The target was a TIGR02453 family protein from Bacteroidota.

Target sequence: MDASNIIRFLNELRANNNKNWFDANRKWYEDVKSDFFEFSKKLIIGVSKFDSRINNPDIKDCTYRINRDIRFSNDKSPYKTHFGTFICPQGKKSGFGGYYFHIEPQGGDYLGNHLMAVGAYCPEKDELESIRTEIYDNPEKFIHALKQAKGFTFDESAKLKKNPKSYPADFKYIEYLKYKNYCIEKVLSEKDLQDPNLLEILLDNYKSAHAFNEIINKSIEYIKENA

Starting nanobody, numbered sequentially along the chain: QVQLVETGGGLVQPGGSLKLSCAASGSISSINLLGWYRQAPGKQRELVATMNREGDTDSEDSVKGRFTISRDNAKNTVYLQMNSLKPEDTAVYYCNAIERGGWLGNYWGQGTQVTVSS

This is the structural model for those sequences.
Amino acid sequence: MDASNIIRFLNELRANNNKNWFDANRKWYEDVKSDFFEFSKKLIIGVSKFDSRINNPDIKDCTYRINRDIRFSNDKSPYKTHFGTFICPQGKKSGFGGYYFHIEPQGGDYLGNHLMAVGAYCPEKDELESIRTEIYDNPEKFIHALKQAKGFTFDESAKLKKNPKSYPADFKYIEYLKYKNYCIEKVLSEKDLQDPNLLEILLDNYKSAHAFNEIINKSIEYIKENA
Amino acid sequence: QVQLVETGGGLVQPGGSLKLSCAASGSISSINLLGWYRQAPGKQRELVATMNREGDTDSEDSVKGRFTISRDNAKNTVYLQMNSLKPEDTAVYYCNAIERGGWLGNYWGQGTQVTVSS
């Protein structure tokens, strides 16, 4: 993957975010999109080797359109300034936790960084309760999975300070029940993206977080099977 | 693909009230989690209140009983009713909306300033 060309495209798109510029540079877009999609297909194959829930999803079910919806935005920029791939069981809208790869140059207005992430983003109420129950019932398994997930951390800003109502306040790991998202993430530098071994590095890091994601997905699966 | 625009901020005296509005570019009825955050000068952004798709709300203890999150799905608008305002409530307030399952379904508004001062 030519990360420098993708990053350069996204920087120029951010500086010239309008239809005329995009149409004039459509071939450049198609080239960087194709490069990102081909890299993402390699990610899908690699993840499938260690996560049996991933059954070779179509690339379009793991990726997102470039267009923004700007009807009510002060920012009328029509195009996203990032690329993302979300690899999860049964497609990106299933609600299962998965493996996320994101390229967004600094100065973007979405995530503001390149990153990788693992887990379930914004679980439904019953799924969230199922995840919390699993952590409460088997806390050492959960902590062990987090320690294996080298370099990944939670977003502490998305966490309430108060204890959840359904759990004892003296539960040793009560802090892990306060998240609204059960995702762990790792910021990537531009140097990381330019590494010729990037694919192997990403897959190794995703694999290290598989036990975490499996705890999340068993909890979600329980809800889907008993719905 | 949801865009969020906050309005209703301003200057208010201690003990006063404000109602913040967050207009969404698309339907908010399918959004799994709606939230209000705030960031005071020199502090990290903190979560203030949330509402899930079922309409259950949650809020930080420092604003509990004073702030109420609500929504109007027909108008695609999220609200934060702020009562009994204190100087420590001074911050930029941000609307947040999160779609289920997709990493890229996390949307933020640009923020609206609330200043509580005599």
């Amino acid at each position: 993957m030519d990360a420098s060309n993708i990053i350069r495209f996204l920087n120029e798109l951010r500086a010239n975010n309008n239809k005329n510029w995009f149409d004039a540079n459509r071939k450049w877009y198609e080239d960087v999109k194709s490069d990102f999609f081909e890299f993402s297909k390699k990610l899908i194959i690699g993840v499938s080797k260690f996560d049996s829930r991933i059954n070779n999803p179509d690339i379009k079910d793991c990726t997102y359109r470039i267009n923004r919806d700007i009807r009510f935005s002060n920012d009328k920029s029509p195009y996203k300034t990032h690329f993302g791939t979300f690899i999860c069981p049964q497609g990106k809208k299933s609600g299962f936790g998965g493996y996320y790869f994101h390229i967004e140059p600094q100065g973007g207005d979405y995530l503001g960084n390149h990153l990788m992430a693992v887990g379930a983003y914004c679980p439904e109420k019953d799924e969230l309760e199922s995840i919390r129950t699993e952590i409460y019932d088997n806390p050492e398994k959960f902590i062990h999975a987090l320690k294996q997930a080298k370099g990944f951390t939670f977003d502490e800003s998305a966490k309430l300070k108060k204890n959840p109502k359904s759990y004892p306040a003296d539960f040793k790991y009560i802090e892990y029940l306060k998240y609204k998202n059960y995702c762990i993430e790792k910021v990537l530098s531009e140097k990381d993206l330019q590494d010729p071994n990037l694919l192997e590095i990403l897959l190794d890091n995703y694999k290290s977080a598989h036990a975490f994601n499996e705890i999340i997905n068993k909890s979600i699966e329980y809800i889907k099977e008993n719905a | 693909q949801v865009q969020l625009v906050e309005t209703g901020g301003g200057l208010v005296q201690p003990g006063g009230s404000l109602k913040l509005s967050c207009a969404a570019s698309g339907s908010i009825s399918s959004i799994n989690l709606l939230g209000w955050y705030r960031q005071a000068p020199g502090k990290q952004r903190e979560l203030v209140a949330t509402m899930n798709r079922e309409g259950d709300t949650d809020s930080e203890d420092s604003v509990k009983g004073r702030f109420t999150i609500s929504r109007d799905n027909a108008k695609n608008t999220v609200y934060l009713q702020m009562n009994s305002l204190k100087p420590e409530d001074t911050a930029v307030y941000y609307c947040n909306a999160i779609e289920r399952g997709g990493w890229l379904g996390n949307y933020w508004g640009q923020g609206t300033q609330v200043t509580v001062s005599s």

Every structure described here, and every gain, loss or lack of change in binding, was a computational estimate rather than a measurement.

The first variant was N32T/N52S. In the binder's CDR1, N32 hydrogen-bonded to the backbone of target C122 and P123 and packed against C122, while N52 in CDR2 only grazed target K125. By the model's reckoning, the variant was a weaker binder than the starting design, which remained the incumbent. No reliable pose emerged. Threonine may have been too short to reach that backbone, but the two mutations could not be separated.

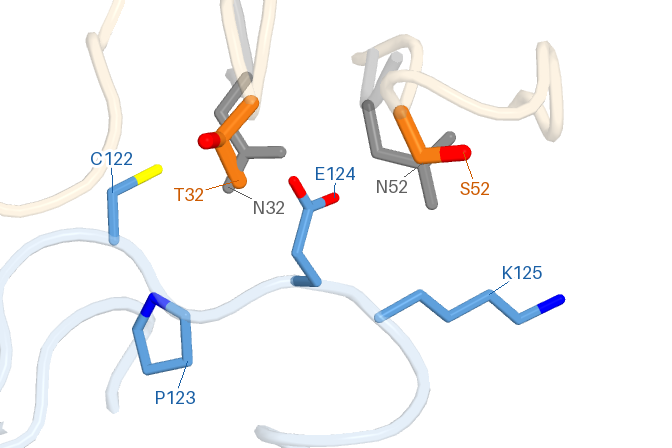
The N32T/N52S sites near target C122, P123, E124 and K125, with old side chains in gray, new ones in orange and target residues in blue. In every panel, a dashed line is a polar contact in that particular model; the text goes by what most predictions agree on, which may be fewer bonds.

T50R changed a CDR2 threonine that made only glancing contact with target K180. Adding it was expected to weaken binding, and it was dropped. The complex could not be modelled with confidence, though a long, positive side chain beside a lysine would plausibly bring both crowding and repulsion.

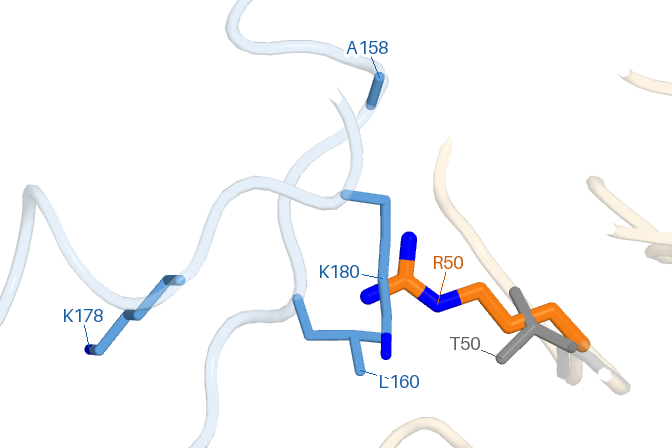
T50R laid onto the earlier design's pose, with target A158, L160, K178 and K180.

R100H/L104V altered two CDR3 residues. Binder R100 formed salt bridges with target E124 and E127, hydrogen-bonded to the S94 backbone and packed on G95, but also sat near the like charge of K224. Binder L104 lay against target Y64, H82, Y100 and Y110. Once the pair was introduced, the predicted interaction weakened, so the incumbent stayed. There was no dependable pose to inspect. Both replacements were shorter and may have fallen short of their partners.

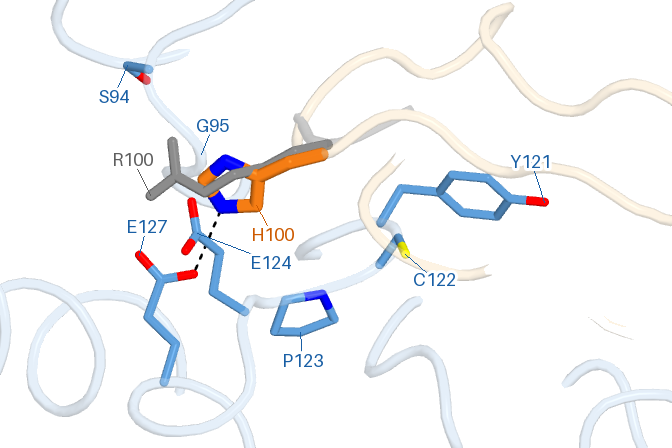
R100H, with target S94, G95, Y121, E124 and E127.

G101R/Y107E also lay in CDR3. Binder G101 made a backbone-to-backbone hydrogen bond with target Y121, and Y107 had no lasting contact with the target. The model judged this variant a weaker binder than the incumbent, and it was set aside. Its placement was uncertain. A glycine held so close may leave little room for a side chain, although Y107E could equally have disturbed the loop.

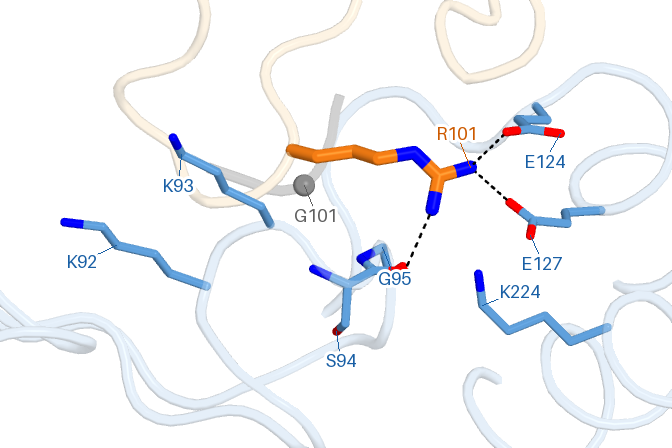
G101R, with target K92, K93, S94, E124, E127 and K224.

L104W returned to the binder leucine that rested among target Y64, H82, Y100 and Y110. The mutation was expected to make binding weaker and was not kept. Again the model did not settle on a pose. Aromatic neighbours might seem to invite tryptophan, but its rigid ring system was probably too bulky for the space.

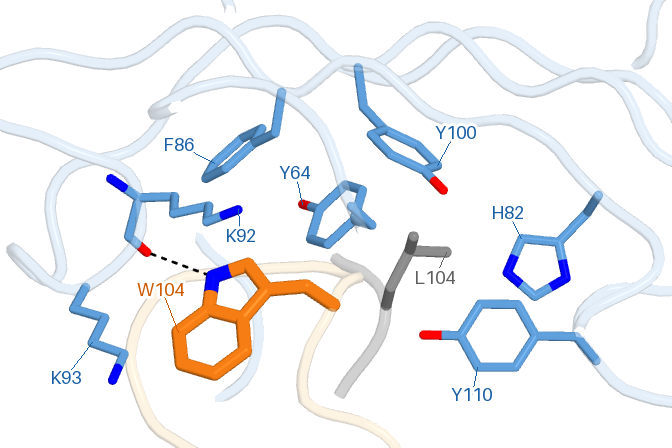
L104W, with target Y64, H82, F86, Y100 and Y110.

R100Y/L104E replaced the binder arginine that paired with target E124 and E127, along with the same leucine beside target Y64 and H82. With both in place, the modelled interaction strengthened, and this variant became the incumbent. Binder Y100 kept the hydrogen bond to the target's S94 backbone, packed along S94, G95, P123, E124 and E127, and hydrogen-bonded to E127 and K224. A neutral tyrosine seemed to suit this mixed-charge patch, since its hydroxyl can engage an acid and a lysine alike.

Binder E104 still packed on target Y64 and H82, and added a hydrogen bond to H82 and a salt bridge with K80. Elsewhere, an unfavorable approach of binder E54 to target E124 disappeared, as did the salt bridge from binder D58 to target K180. Neither mutation was tested alone, so the credit belonged to the pair.

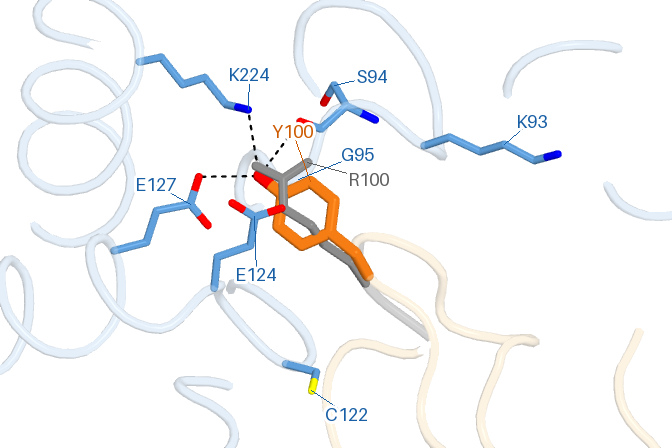
R100Y, with target S94, G95, E124, E127 and K224.

D58N removed the charge from a CDR2 aspartate that formed a salt bridge with target K162. By the model's estimate, the variant bound more weakly than the incumbent, and D58 was retained. No trustworthy pose was found. Because asparagine is nearly the same size as aspartate, the lost charge was the likeliest cause.

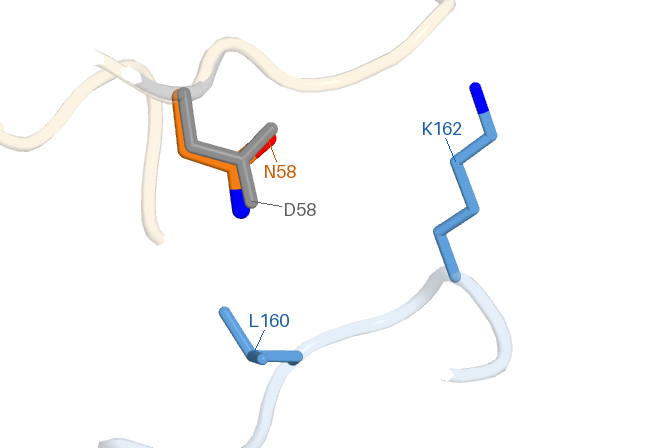
D58N, with target L160 and K162.

I98Q changed a CDR3 isoleucine that packed against target Y121 and C122. Adding it was predicted to make binding much tighter, and it joined R100Y/L104E in the new incumbent. Binder Q98 preserved that packing and also hydrogen-bonded to target N181. Elsewhere, binder L47 gained contact with target K159, and both the D58 salt bridge to target K180 and the G101 backbone bond to target Y121 returned. Glutamine probably worked because its methylenes could do the isoleucine's job while its amide reached a polar partner.

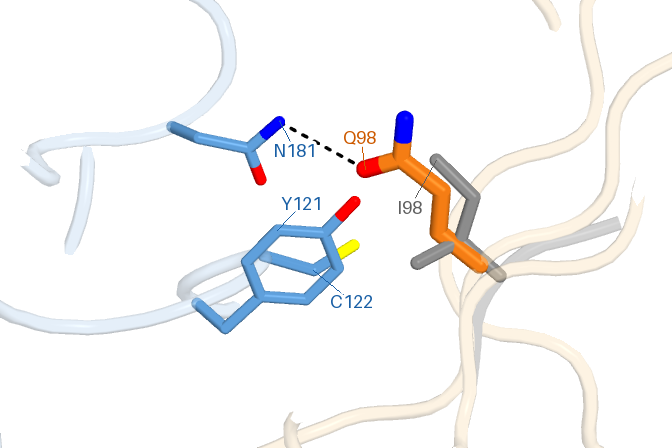
I98Q, with target Y121, C122 and N181.

N32I revisited the CDR1 asparagine, which hydrogen-bonded to the backbone of target C122 and P123 and now packed on both C122 and E124. Once it was introduced, the computed interaction weakened sharply, and the mutation was discarded. Isoleucine kept the packing but made none of the hydrogen bonds. Farther away, binder L47 lost touch with target K159 and K180, and binder D58 lost its salt bridge to K162. The asparagine's amide appeared to anchor the binder in a way that packing alone could not.

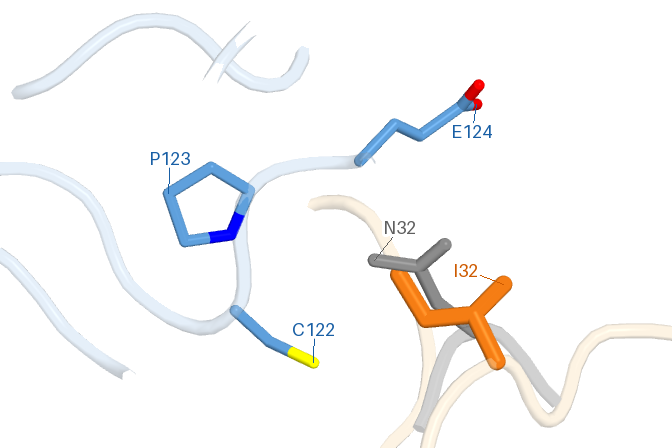
N32I, with target C122, P123 and E124.

E104Q neutralized the CDR3 glutamate that packed on target Y64, K80 and H82, with a salt bridge to K80 and a hydrogen bond to H82. The model rated the variant a stronger binder than the incumbent, which it replaced. Binder Q104 gave up the salt bridge but stayed against target Y64 and hydrogen-bonded to H82 and to the target's Y100. A neutral amide may have been cheaper to bury among these rings than a carboxylate. Taken with the leucine, valine and tryptophan designs, this suggested a site suited to a slender, fairly long side chain with a polar tip.

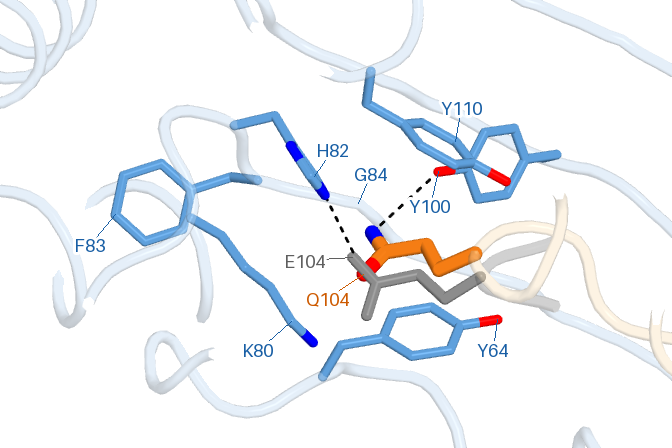
E104Q, with target Y64, K80, H82, Y100 and Y110.

G105W placed a large side chain at the neighbouring CDR3 glycine, which had only brushed target Y110. It was expected to make binding far weaker, and the incumbent stood. Yet W105 packed on target Y64, K92 and K93, and its backbone hydrogen-bonded to Y110. These contacts did not explain the loss. Possibly the loop needed a backbone conformation that glycine adopts most easily.

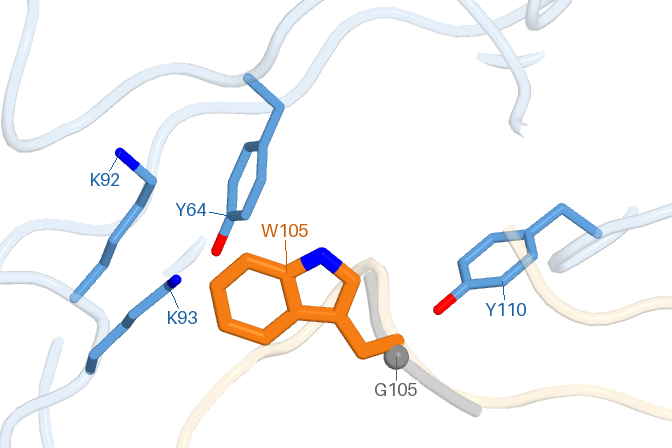
G105W, with target Y64, K92, K93 and Y110.

D58K reversed the charge of the CDR2 aspartate, which at this stage packed on target L160 and formed salt bridges with K162 and K180. With the lysine present, the predicted interaction weakened greatly, so it was not carried forward. Binder K58 lost those contacts and lay near the like charge of target R132. Binder D61 picked up a salt bridge to K162, but Q1, L33 and L47 lost contacts with target D69, K180 and K159, respectively. Together with D58N, this pointed to a need for negative charge here.

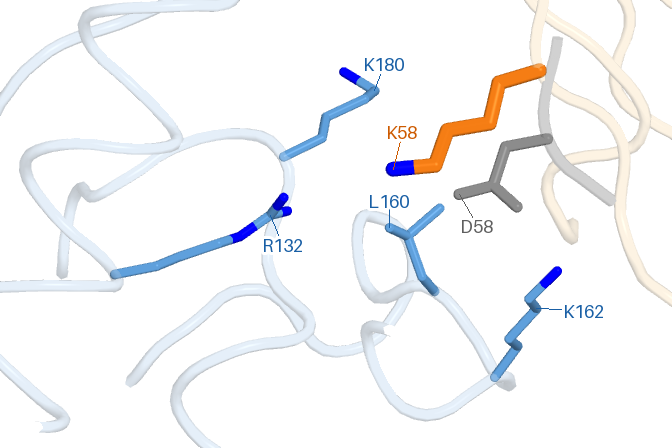
D58K, with target R132, L160, K162 and K180.

N32K/D56E changed the CDR1 asparagine bonded to the backbone of target C122 and P123, and a CDR2 aspartate paired with target K125. By the model's reckoning, the variant was a much weaker binder than the incumbent, and neither mutation was kept. Binder K32 retained the bond to C122 and gained a salt bridge with target E124, but lost the bond to P123. Binder E56 still paired with K125. Meanwhile, binder Y100 traded its hold on target S94 for contact with K93, and binder Q1 lost its bond to target D69. The blame could not be assigned to either mutation, but the result fitted the idea that asparagine matched this stretch of backbone especially well.

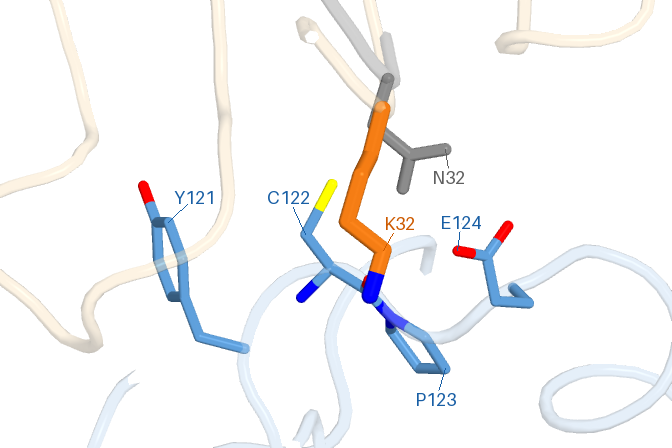
N32K, with target Y121, C122, P123 and E124.

L33F enlarged a CDR1 leucine that packed against target C122 and K180. Adding it was predicted to weaken binding, and the leucine stayed. Phenylalanine touched K180 but no longer C122. Some contacts appeared, including a hydrogen bond from binder Q98 to target K180, but binder L47 came away from target K159 and L160, and binder D58 from L160. The ring may have nudged that face of the nanobody off the target's loop.

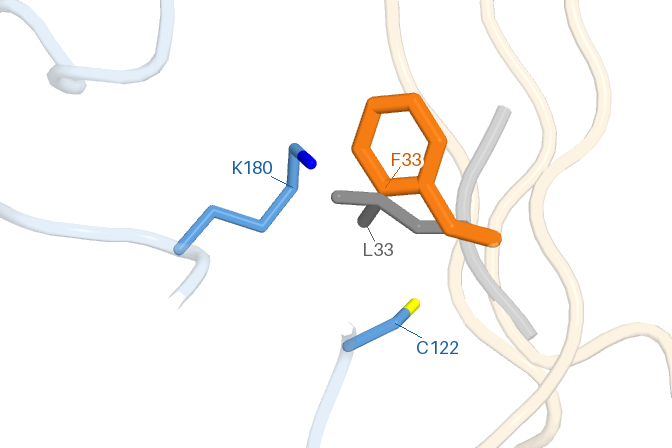
L33F, with target C122 and K180.

The best design overall carried I98Q/R100Y/L104Q, all in CDR3. It was predicted to bind far more strongly than the starting nanobody, and its interface was modelled with confidence.

Final sequence: QVQLVETGGGLVQPGGSLKLSCAASGSISSINLLGWYRQAPGKQRELVATMNREGDTDSEDSVKGRFTISRDNAKNTVYLQMNSLKPEDTAVYYCNAQEYGGWQGNYWGQGTQVTVSS

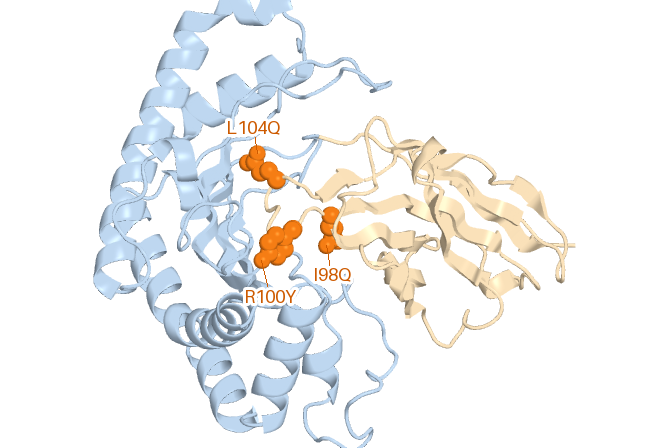
The whole final complex, with the target in pale blue, the binder in pale orange and side chains that differ from the start as orange spheres.

For this target, the predictions favored a CDR3 whose side chains both packed and hydrogen-bonded: glutamine at 98 against target Y121, C122 and N181, glutamine at 104 beside target Y64, H82 and Y100, and tyrosine at 100 among target S94, E127 and K224, though the tyrosine was never tested alone. Binder W103 and N106, never varied, also lay against target Y121. Outside CDR3, the predictions favored asparagine at 32 for the target's C122 and P123 backbone, leucine at 33, and a negative charge at 58 facing target K162 and K180. The untested framework residues E46, L47 and E60 added contacts along target K159 to K161. The predictions argued against bulky replacements at binder positions 33, 104 and 105, against positive charge at 50 or 58, and, less certainly, against giving up G101.